The target is a cyclophilin-like domain-containing protein from Sphingomonadaceae, and the sequence here may be a single domain of it. Its site is a patch of strands and loops that mixes aromatic rings and prolines with charged side chains.

Target sequence: MMTVEIVSGSRSWTVQMNDGPAARDFLAQLPLTLILKDYGGNEKIADLPHPLTRESAPEAVTPQAGDVAFYAPWGNLAIFYRDGHHSPGLIRLGQLRGDAAKFAGTEPLSVTIRRAERSE

The binder is a nanobody, starting from: QVQLQESGGGLVQAGGSLRLTCALSERITSRIALGWFRQPPGKEREFVASLVWNTGWTHYTDSVKGRFTISRDNAENTLYLQMNSLKTEDTAVYYCAANARYLMEDPELYDYWGQGTQVTVSS

In silico complex, binder last:
Amino acid sequence: MMTVEIVSGSRSWTVQMNDGPAARDFLAQLPLTLILKDYGGNEKIADLPHPLTRESAPEAVTPQAGDVAFYAPWGNLAIFYRDGHHSPGLIRLGQLRGDAAKFAGTEPLSVTIRRAERSE
Amino acid sequence: QVQLQESGGGLVQAGGSLRLTCALSERITSRIALGWFRQPPGKEREFVASLVWNTGWTHYTDSVKGRFTISRDNAENTLYLQMNSLKTEDTAVYYCAANARYLMEDPELYDYWGQGTQVTVSS
Repeated sequence: MMTVEIVSGSRSWTVQMNDGPAARDFLAQLPLTLILKDYGGNEKIADLPHPLTRESAPEAVTPQAGDVAFYAPWGNLAIFYRDGHHSPGLIRLGQLRGDAAKFAGTEPLSVTIRRAERSE
Repeated sequence: QVQLQESGGGLVQAGGSLRLTCALSERITSRIALGWFRQPPGKEREFVASLVWNTGWTHYTDSVKGRFTISRDNAENTLYLQMNSLKTEDTAVYYCAANARYLMEDPELYDYWGQGTQVTVSS
């Protein structure tokens, strides 16, 4: 089971990645430095440098709080801290561990996203 | 802001074809999704197809897949809906709509609307 960390200063979030082809493509692009911007009061978004495969992806997803997803039509990562609307072209990549509401706020968030490191 | 004007509707027999045109008042230089909706007689407005202008990504309701094609012409600043193999169930007023962000099926999430063009499919 692969996990990813999202880090902004002293704040961090852990994402439990699913095992799908798009999630594997996302992991292959890490580490990433992104500026996450609020959209619609329910998610934070940033463009990814490379698109993710749509192999085996459903046509649409209705996102829930905690979902970490990729929106194929525009090529952006989307991190939901509240439920969103039914979205054709959205591909779920993983889920935030813990309370997704901690991701809320109108301020842009500068993050580093990386694979979780092994502890010694 | 963006003004939308549909044309190309009319009366056509079942099995026939029509091409709807949606003229946009401004060139699109940013991310924007556009869609076609329709309102059958006595029913609520329903989703037909959508397109992301800058990437060309498309989405269709199931009942029109394989029969309708949404497309755009960047040089003409125009959205199209090519409707083939028309059925009497396709009779409706057809609307062009624009959204600033994601492709959406819900008409309440679109900010700008045209005035509509009537399509009538006779048996």

Numbering is sequential along each chain and follows no antibody scheme. Every structure and binding effect described here is computed, not measured. Mutations are always in the binder, and each mutant is built on and compared with the working design, the best one so far.

The mutation p.Arg101Asp reverses the charge of a CDR3 residue that rests against target Tyr39. In the prediction, it appears to compromise binding. No reliable pose emerges, so its contacts are unknown; the short aspartate may cover the tyrosine less well in this version of the loop.

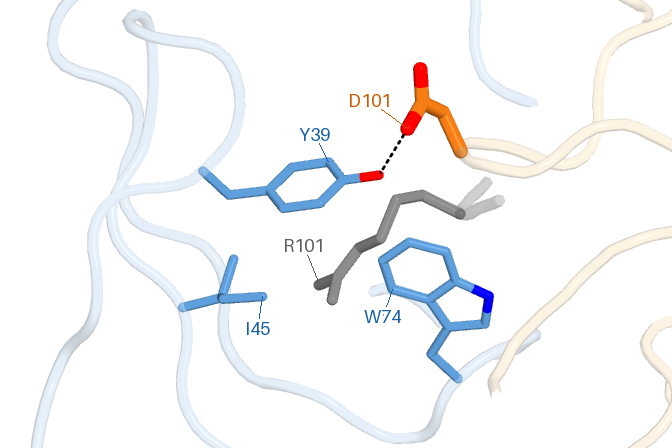
Close-up of p.Arg101Asp with target Tyr39, Ile45 and Trp74, the old side chain in gray, the new in orange and target residues in blue. Dashes in these pictures mark polar contacts in a single prediction; the discussion ignores those that don't recur across predictions.

In CDR2, p.Val52Phe enlarges a side chain that touches target Trp74. Predicted binding goes down sharply. The model cannot place this mutant with confidence, perhaps because a ring needs more room than valine leaves.

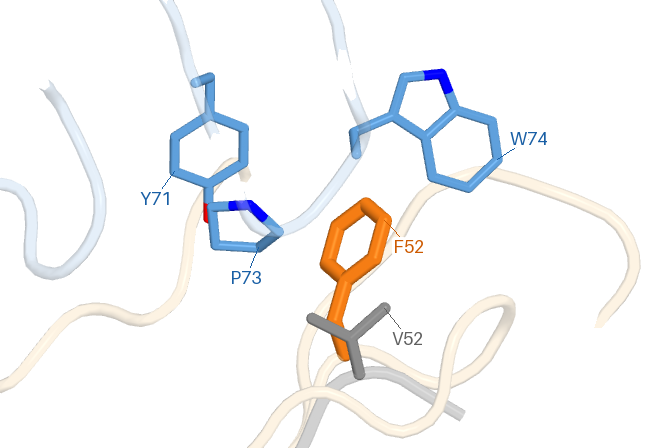
Position 52 with p.Val52Phe, beside target Tyr71, Pro73 and Trp74.

The mutation p.Tyr102Asn replaces a CDR3 tyrosine that packs against target Tyr39, Glu43, Tyr71 and Trp74 and hydrogen-bonds to Glu43. With it in place, the target is predicted to be engaged far worse than by the working design. The pose is uncertain. Asparagine is polar, but probably too short to fill this aromatic pocket.

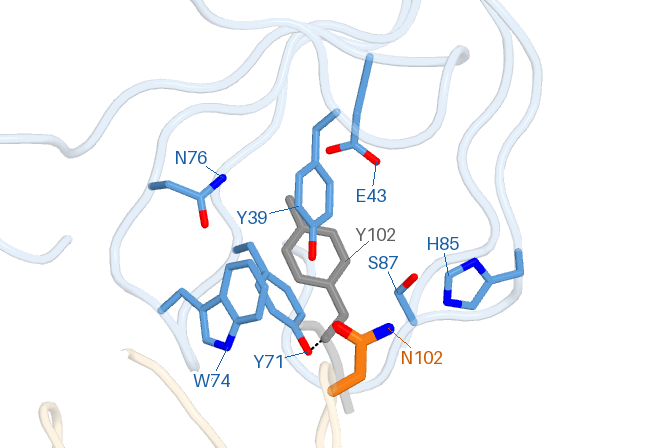
The p.Tyr102Asn mutation among target Tyr39, Glu43, Tyr71 and Trp74.

With p.Tyr102Ile, a branched hydrocarbon replaces the same ring and its hydrogen bond. Introduced into the binder, it gives a much lower predicted affinity. Again there is no dependable pose, which suggests that hydrophobicity alone cannot stand in for tyrosine.

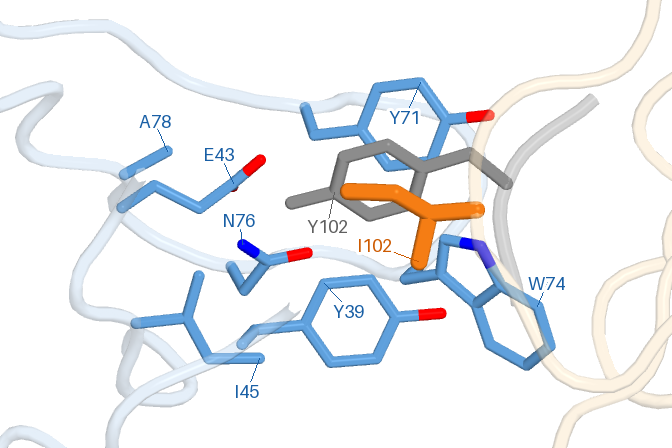
Target Tyr39, Glu43, Tyr71 and Trp74 around p.Tyr102Ile.

The mutation p.Ala100Arg alters a CDR3 residue with no consistent target contact. As modelled, it appears to boost binding greatly, and it enters the working design. The backbone of Arg100 hydrogen-bonds to target Tyr39, binder Arg31 gains a hydrogen bond to the backbone of target Trp74, and binder Leu103 leaves target Pro73. The new side chain itself makes no contact, so the benefit may come from how the loop sits.

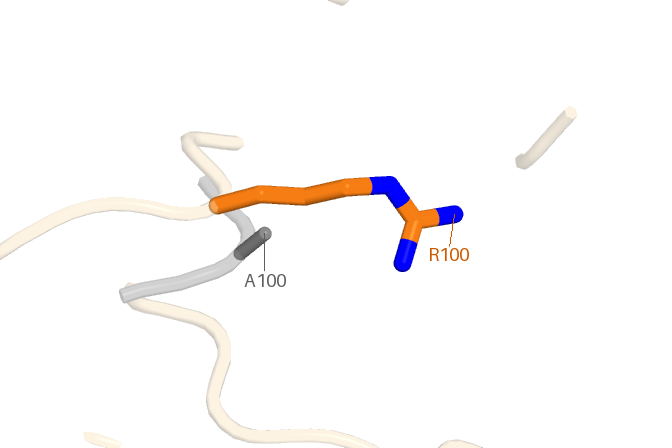
Close-up of p.Ala100Arg, with no target residue near enough to draw.

The pair p.Arg31Lys/p.Tyr102Phe makes two conservative swaps. Arg31, in CDR1, forms a salt bridge with target Asp47 besides packing against and hydrogen-bonding to Trp74, while Tyr102 now hydrogen-bonds to target Asn76 as well as Glu43. Computed binding falls steeply. No pose is trustworthy, and the loss could lie with the guanidinium, the hydroxyl or both.

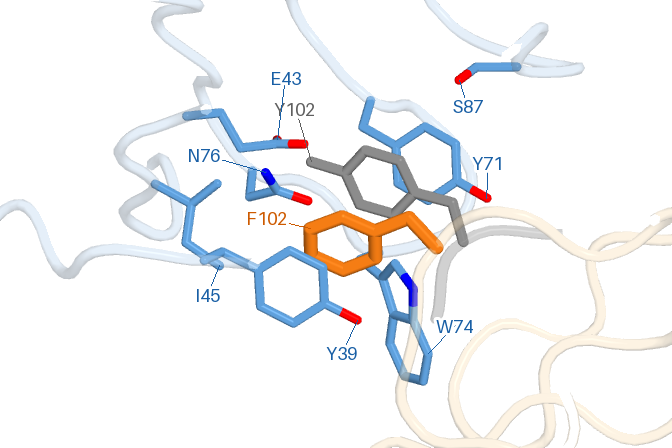
The p.Tyr102Phe mutation with target Tyr39, Glu43, Tyr71, Trp74 and Asn76.

In p.Arg100Ala/p.Met104Leu, the residue whose backbone bonds to target Tyr39 reverts, and a CDR3 methionine lying against target His85 becomes branched. This mutant is expected to engage the target far worse than the working design. Ala100 keeps the backbone bond, so that bond alone does not explain the earlier gain. Leu104 only grazes target His85, His86 and Ser87, while binder Leu103 and Glu105 lose target Pro88 and Leu103 returns to Pro73. Either mutation could be shifting the loop.

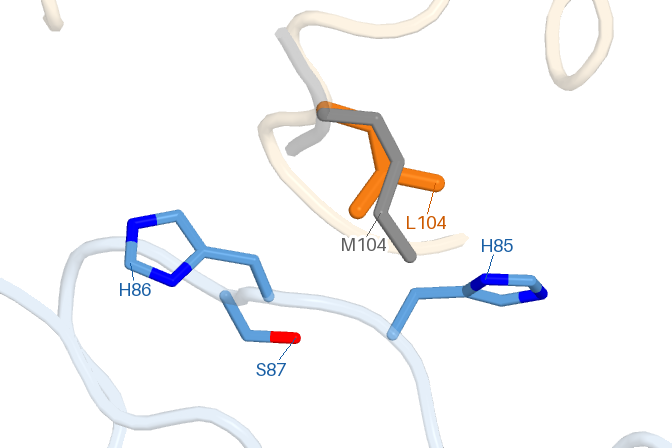
Target His85, His86 and Ser87 beside p.Met104Leu.

The CDR2 pair p.Thr55Phe/p.Trp57Tyr changes a threonine hydrogen-bonded to the backbone of target Pro73 and a tryptophan lying against target Arg54, Pro73 and Gly89. Together they give a reduced predicted affinity. Phe55 meets target Trp74 but cannot make the hydrogen bond, and Tyr57 keeps Arg54 and Pro73 without Gly89. The missing bond is a plausible cause, though it is not isolated.

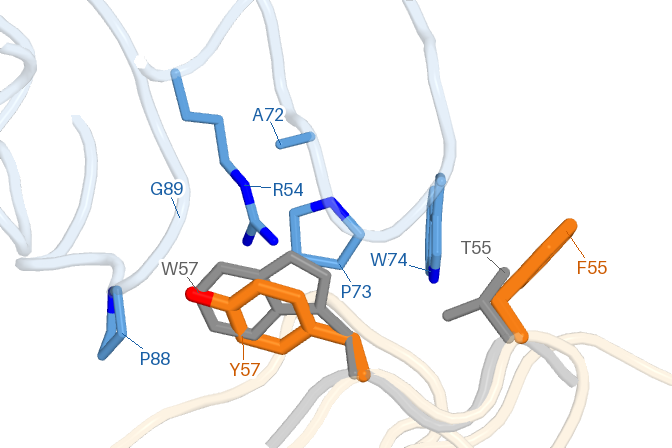
The p.Thr55Phe/p.Trp57Tyr pair with target Arg54, Pro73, Trp74 and Gly89.

With p.Arg31Leu/p.Thr55Ile, aliphatic side chains replace the arginine that holds target Asp47 and Trp74 and the threonine bonded to Pro73. In the model, this appears to compromise binding severely. The pose is unresolved. Neither new side chain can hydrogen-bond, which may account for the loss.

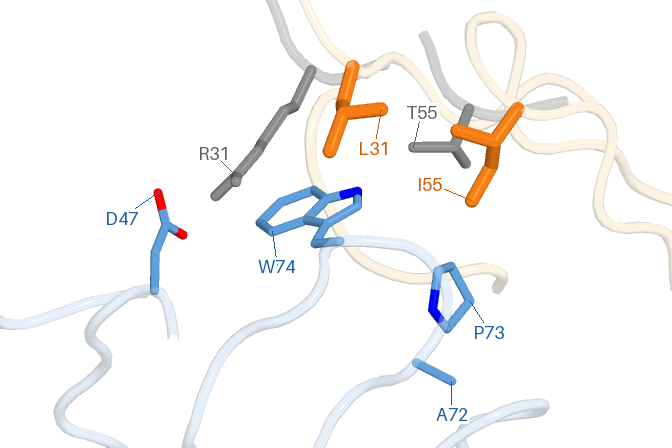
The p.Arg31Leu/p.Thr55Ile pair near target Asp47, Pro73 and Trp74.

The pair p.Asn54Leu/p.Leu109Val changes a CDR2 residue that brushes target Trp74 and a CDR3 residue packed against target His85. Predicted binding goes down a long way. Leu54 finds no lasting contact, and the shorter Val109 hardly reaches His85. Binder Val52 and Leu103 pick up target Trp74 and Pro73, but the Arg31 hydrogen bond and the CDR3 contacts with target Pro88 disappear. A looser hold around His85 and Pro88 may be responsible.

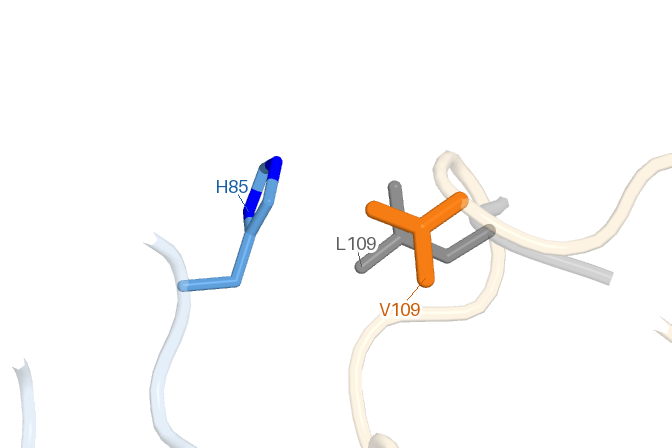
Target His85 beside p.Leu109Val.

The mutation p.Tyr102Gln puts a flexible amide in place of the ring that sits among the target's aromatics and bonds to Glu43 and Asn76. With it, modelled engagement is far poorer than for the working design. No convincing pose is found; glutamine can hydrogen-bond but presumably cannot match the ring's broad packing surface.

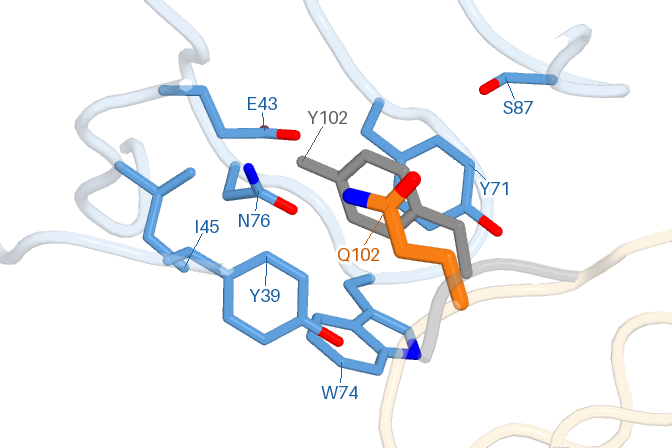
The p.Tyr102Gln mutation amid target Tyr39, Glu43, Tyr71, Trp74 and Asn76.

In p.Arg100His/p.Leu109Tyr, rings replace the residue backbone-bonded to target Tyr39 and the leucine against target His85. Introduced together, they greatly lower the predicted affinity. His100 only skims target Tyr39 and Trp74, and binder Leu103 loses target Pro88. Tyr109 keeps the His85 packing and adds a hydrogen bond to it, so a new bond need not mean a better design.

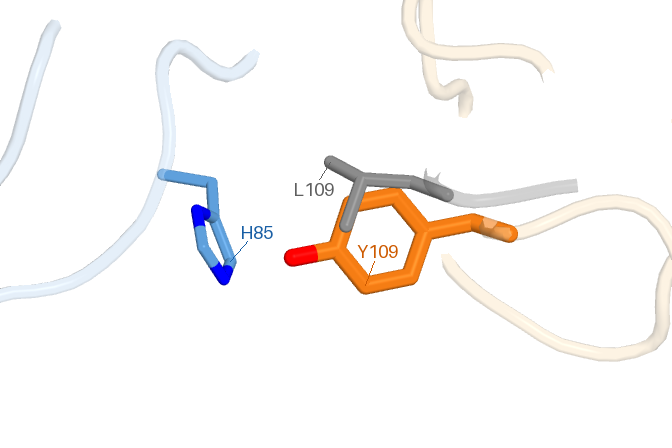
Close-up of p.Leu109Tyr with target His85.

The pair p.Arg101Asp/p.Met104Phe changes an arginine that now only brushes target Tyr39 and Trp74, and the methionine against target His85. By the calculation, it appears to boost binding, and both mutations are carried forward. Asp101 makes the same light contacts and Phe104 packs against His85, while binder Arg31 and His59 lose hydrogen bonds to target Trp74 and Glu59. A phenyl ring may suit the flat imidazole, but the contacts do not settle the cause. Asp101, unfavorable alone in the starting design, is at least tolerated in this setting.

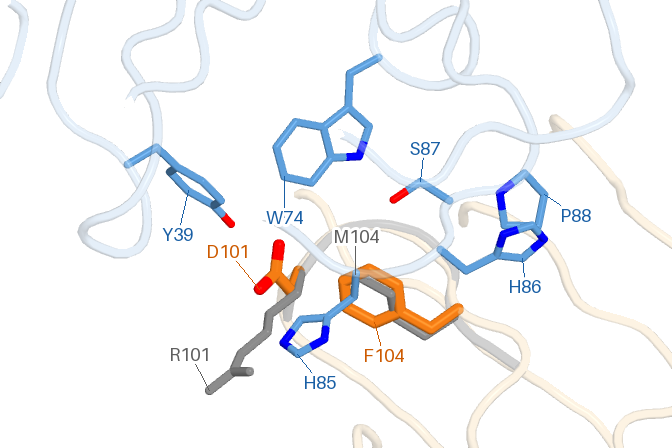
The p.Arg101Asp/p.Met104Phe pair with target Tyr39, Trp74 and His85.

The mutation p.Leu103Trp enlarges a CDR3 residue that touches target Pro88 and hydrogen-bonds through its backbone to target Tyr71. Expected binding drops heavily. The model finds no firm pose, possibly because the indole is too bulky to let that backbone approach.

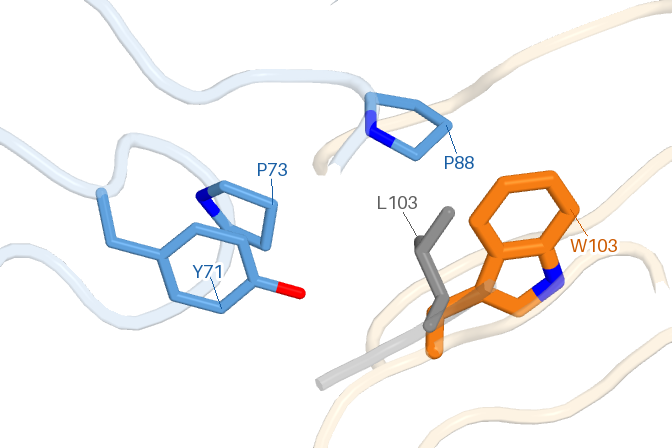
Target Tyr71, Pro73 and Pro88 around p.Leu103Trp.

With p.Tyr102Glu/p.Leu103Val, the tyrosine bonded to target Glu43 and Asn76 becomes acidic, and the leucine on target Pro88 shrinks. The target is predicted to be engaged worse than by the working design. Glu102 packs among the target's aromatics and hydrogen-bonds to His85, but gives up the tyrosine's bonds and brings a like charge near Glu43, a likely penalty. Val103 keeps the Tyr71 bond and touches Pro73 and Pro88. CDR2 gains packing, while binder Arg100 and Leu109 lose target Tyr39 and His85.

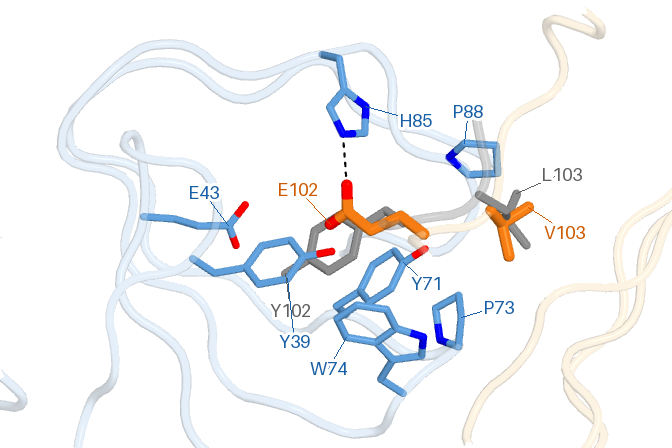
The p.Tyr102Glu/p.Leu103Val pair with target Glu43, Tyr71, Trp74, His85 and Pro88.

The pair p.Arg31Asn/p.Phe104Leu replaces the arginine on target Asp47 and Trp74 and the ring on target His85. In the binder, it gives a weaker computed affinity. Asn31 retains Trp74 without the salt bridge, and leucine at 104 again makes only glancing contact. Target Tyr39 trades its bond with binder Arg100 for one with Asp101 and gains packing from Tyr102. Either the lost bridge or the thinner cover on His85 could explain the result.

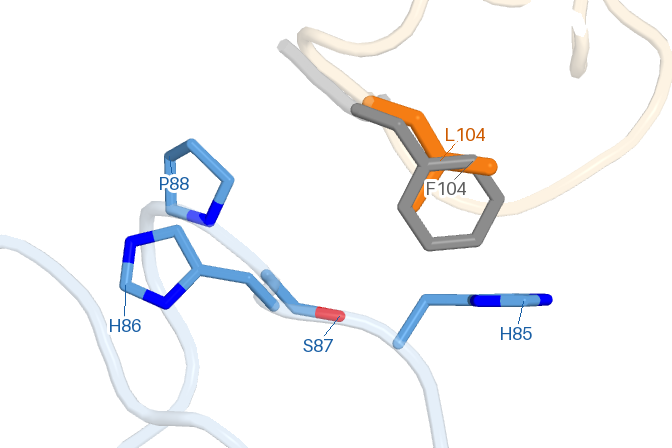
Target His85, His86, Ser87 and Pro88 beside p.Phe104Leu.

In p.Trp57Asp/p.Asp101Leu, an acid replaces the ring on target Pro73 and Gly89, and leucine replaces the aspartate that skims target Tyr39 and Trp74. In the prediction, this appears to damage binding badly. No pose can be relied on. Removing a ring from the proline surface is a reasonable suspect, though Leu101 may contribute.

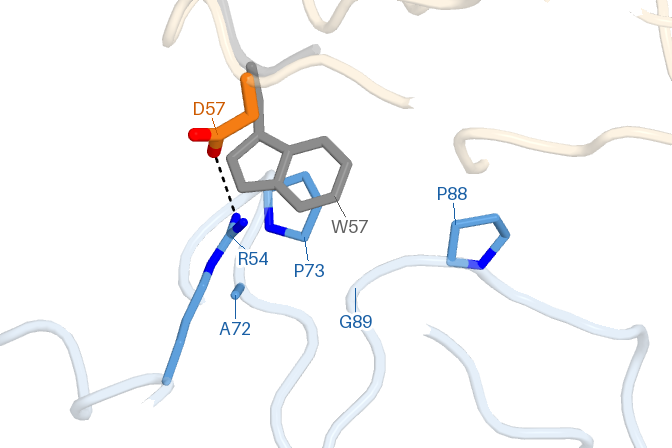
The p.Trp57Asp mutation near target Arg54, Ala72, Pro73 and Gly89.

The pair p.Trp57Phe/p.Arg100Asp trims that same ring on target Pro73 and Gly89 and reverses the charge of the residue backbone-bonded to target Tyr39. Predicted binding goes up, and both mutations are kept. Phe57 packs against target Arg54, Ala72 and Pro73. Asp100 hardly touches Tyr39, which instead hydrogen-bonds to binder Asp101 and packs against Tyr102, and the backbone of binder Arg31 bonds to target Trp74. The smaller ring may seat better or CDR3 may settle differently; either way, position 100 does not seem to need a positive charge.

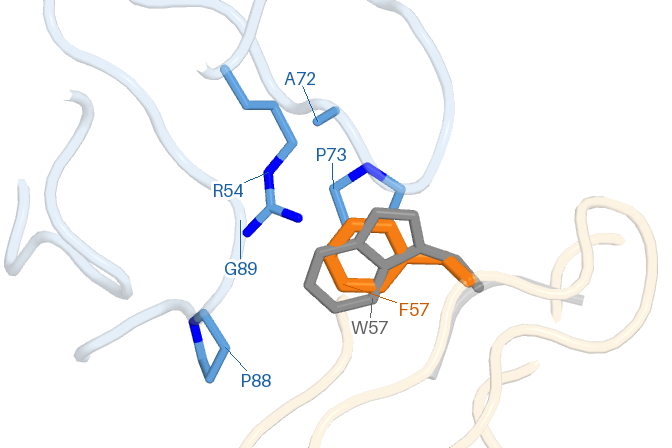
The p.Trp57Phe mutation with target Arg54, Ala72, Pro73 and Gly89.

This mutant is the best overall, with a confidently modelled interface and far better predicted binding than the start. Its net changes are p.Trp57Phe/p.Ala100Asp/p.Arg101Asp/p.Met104Phe.

Final sequence: QVQLQESGGGLVQAGGSLRLTCALSERITSRIALGWFRQPPGKEREFVASLVWNTGFTHYTDSVKGRFTISRDNAENTLYLQMNSLKTEDTAVYYCAANDDYLFEDPELYDYWGQGTQVTVSS

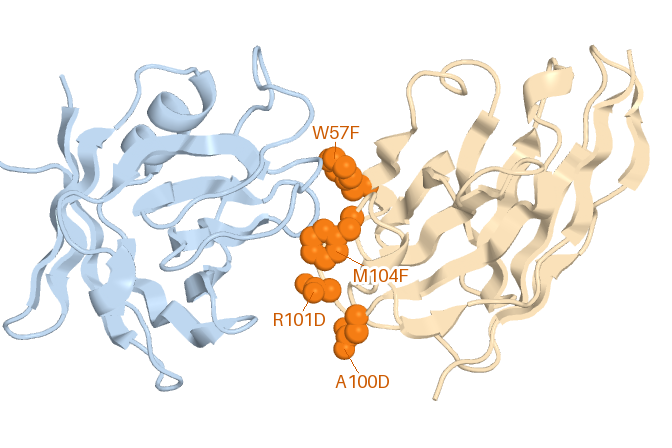
The whole final complex, with the target pale blue, the binder pale orange and side chains that differ from the start as orange spheres.

For this target, the predictions favor a CDR3 anchored by Tyr102, its ring among target Tyr39, Tyr71 and Trp74 and its hydroxyl available to Glu43 and Asn76. Every mutant lacking it fares worse. Next to it, they favor leucine at binder position 103, with its backbone bonded to target Tyr71, and Phe104 and Leu109 covering target His85. Binder Asp101 can hydrogen-bond to target Tyr39, though positions 100 and 101 seem to depend on their neighbors more than on a particular charge.

Outside CDR3, the predictions favor a small Val52, a hydrogen-bonding Thr55 and an aromatic residue at 57 over target Pro73, with Lys65 pairing with target Glu59. Binder Arg31 is retained against target Trp74, although its salt bridge to Asp47 is absent from the final model. The clearest things to avoid are bulky rings at 52 or 103 and losing the ring at 102. On the weaker evidence of paired mutations, the predictions also disfavor replacing Arg31, leucine at 104, a shorter residue at 109, a nonpolar one at 55 and an acid at 57.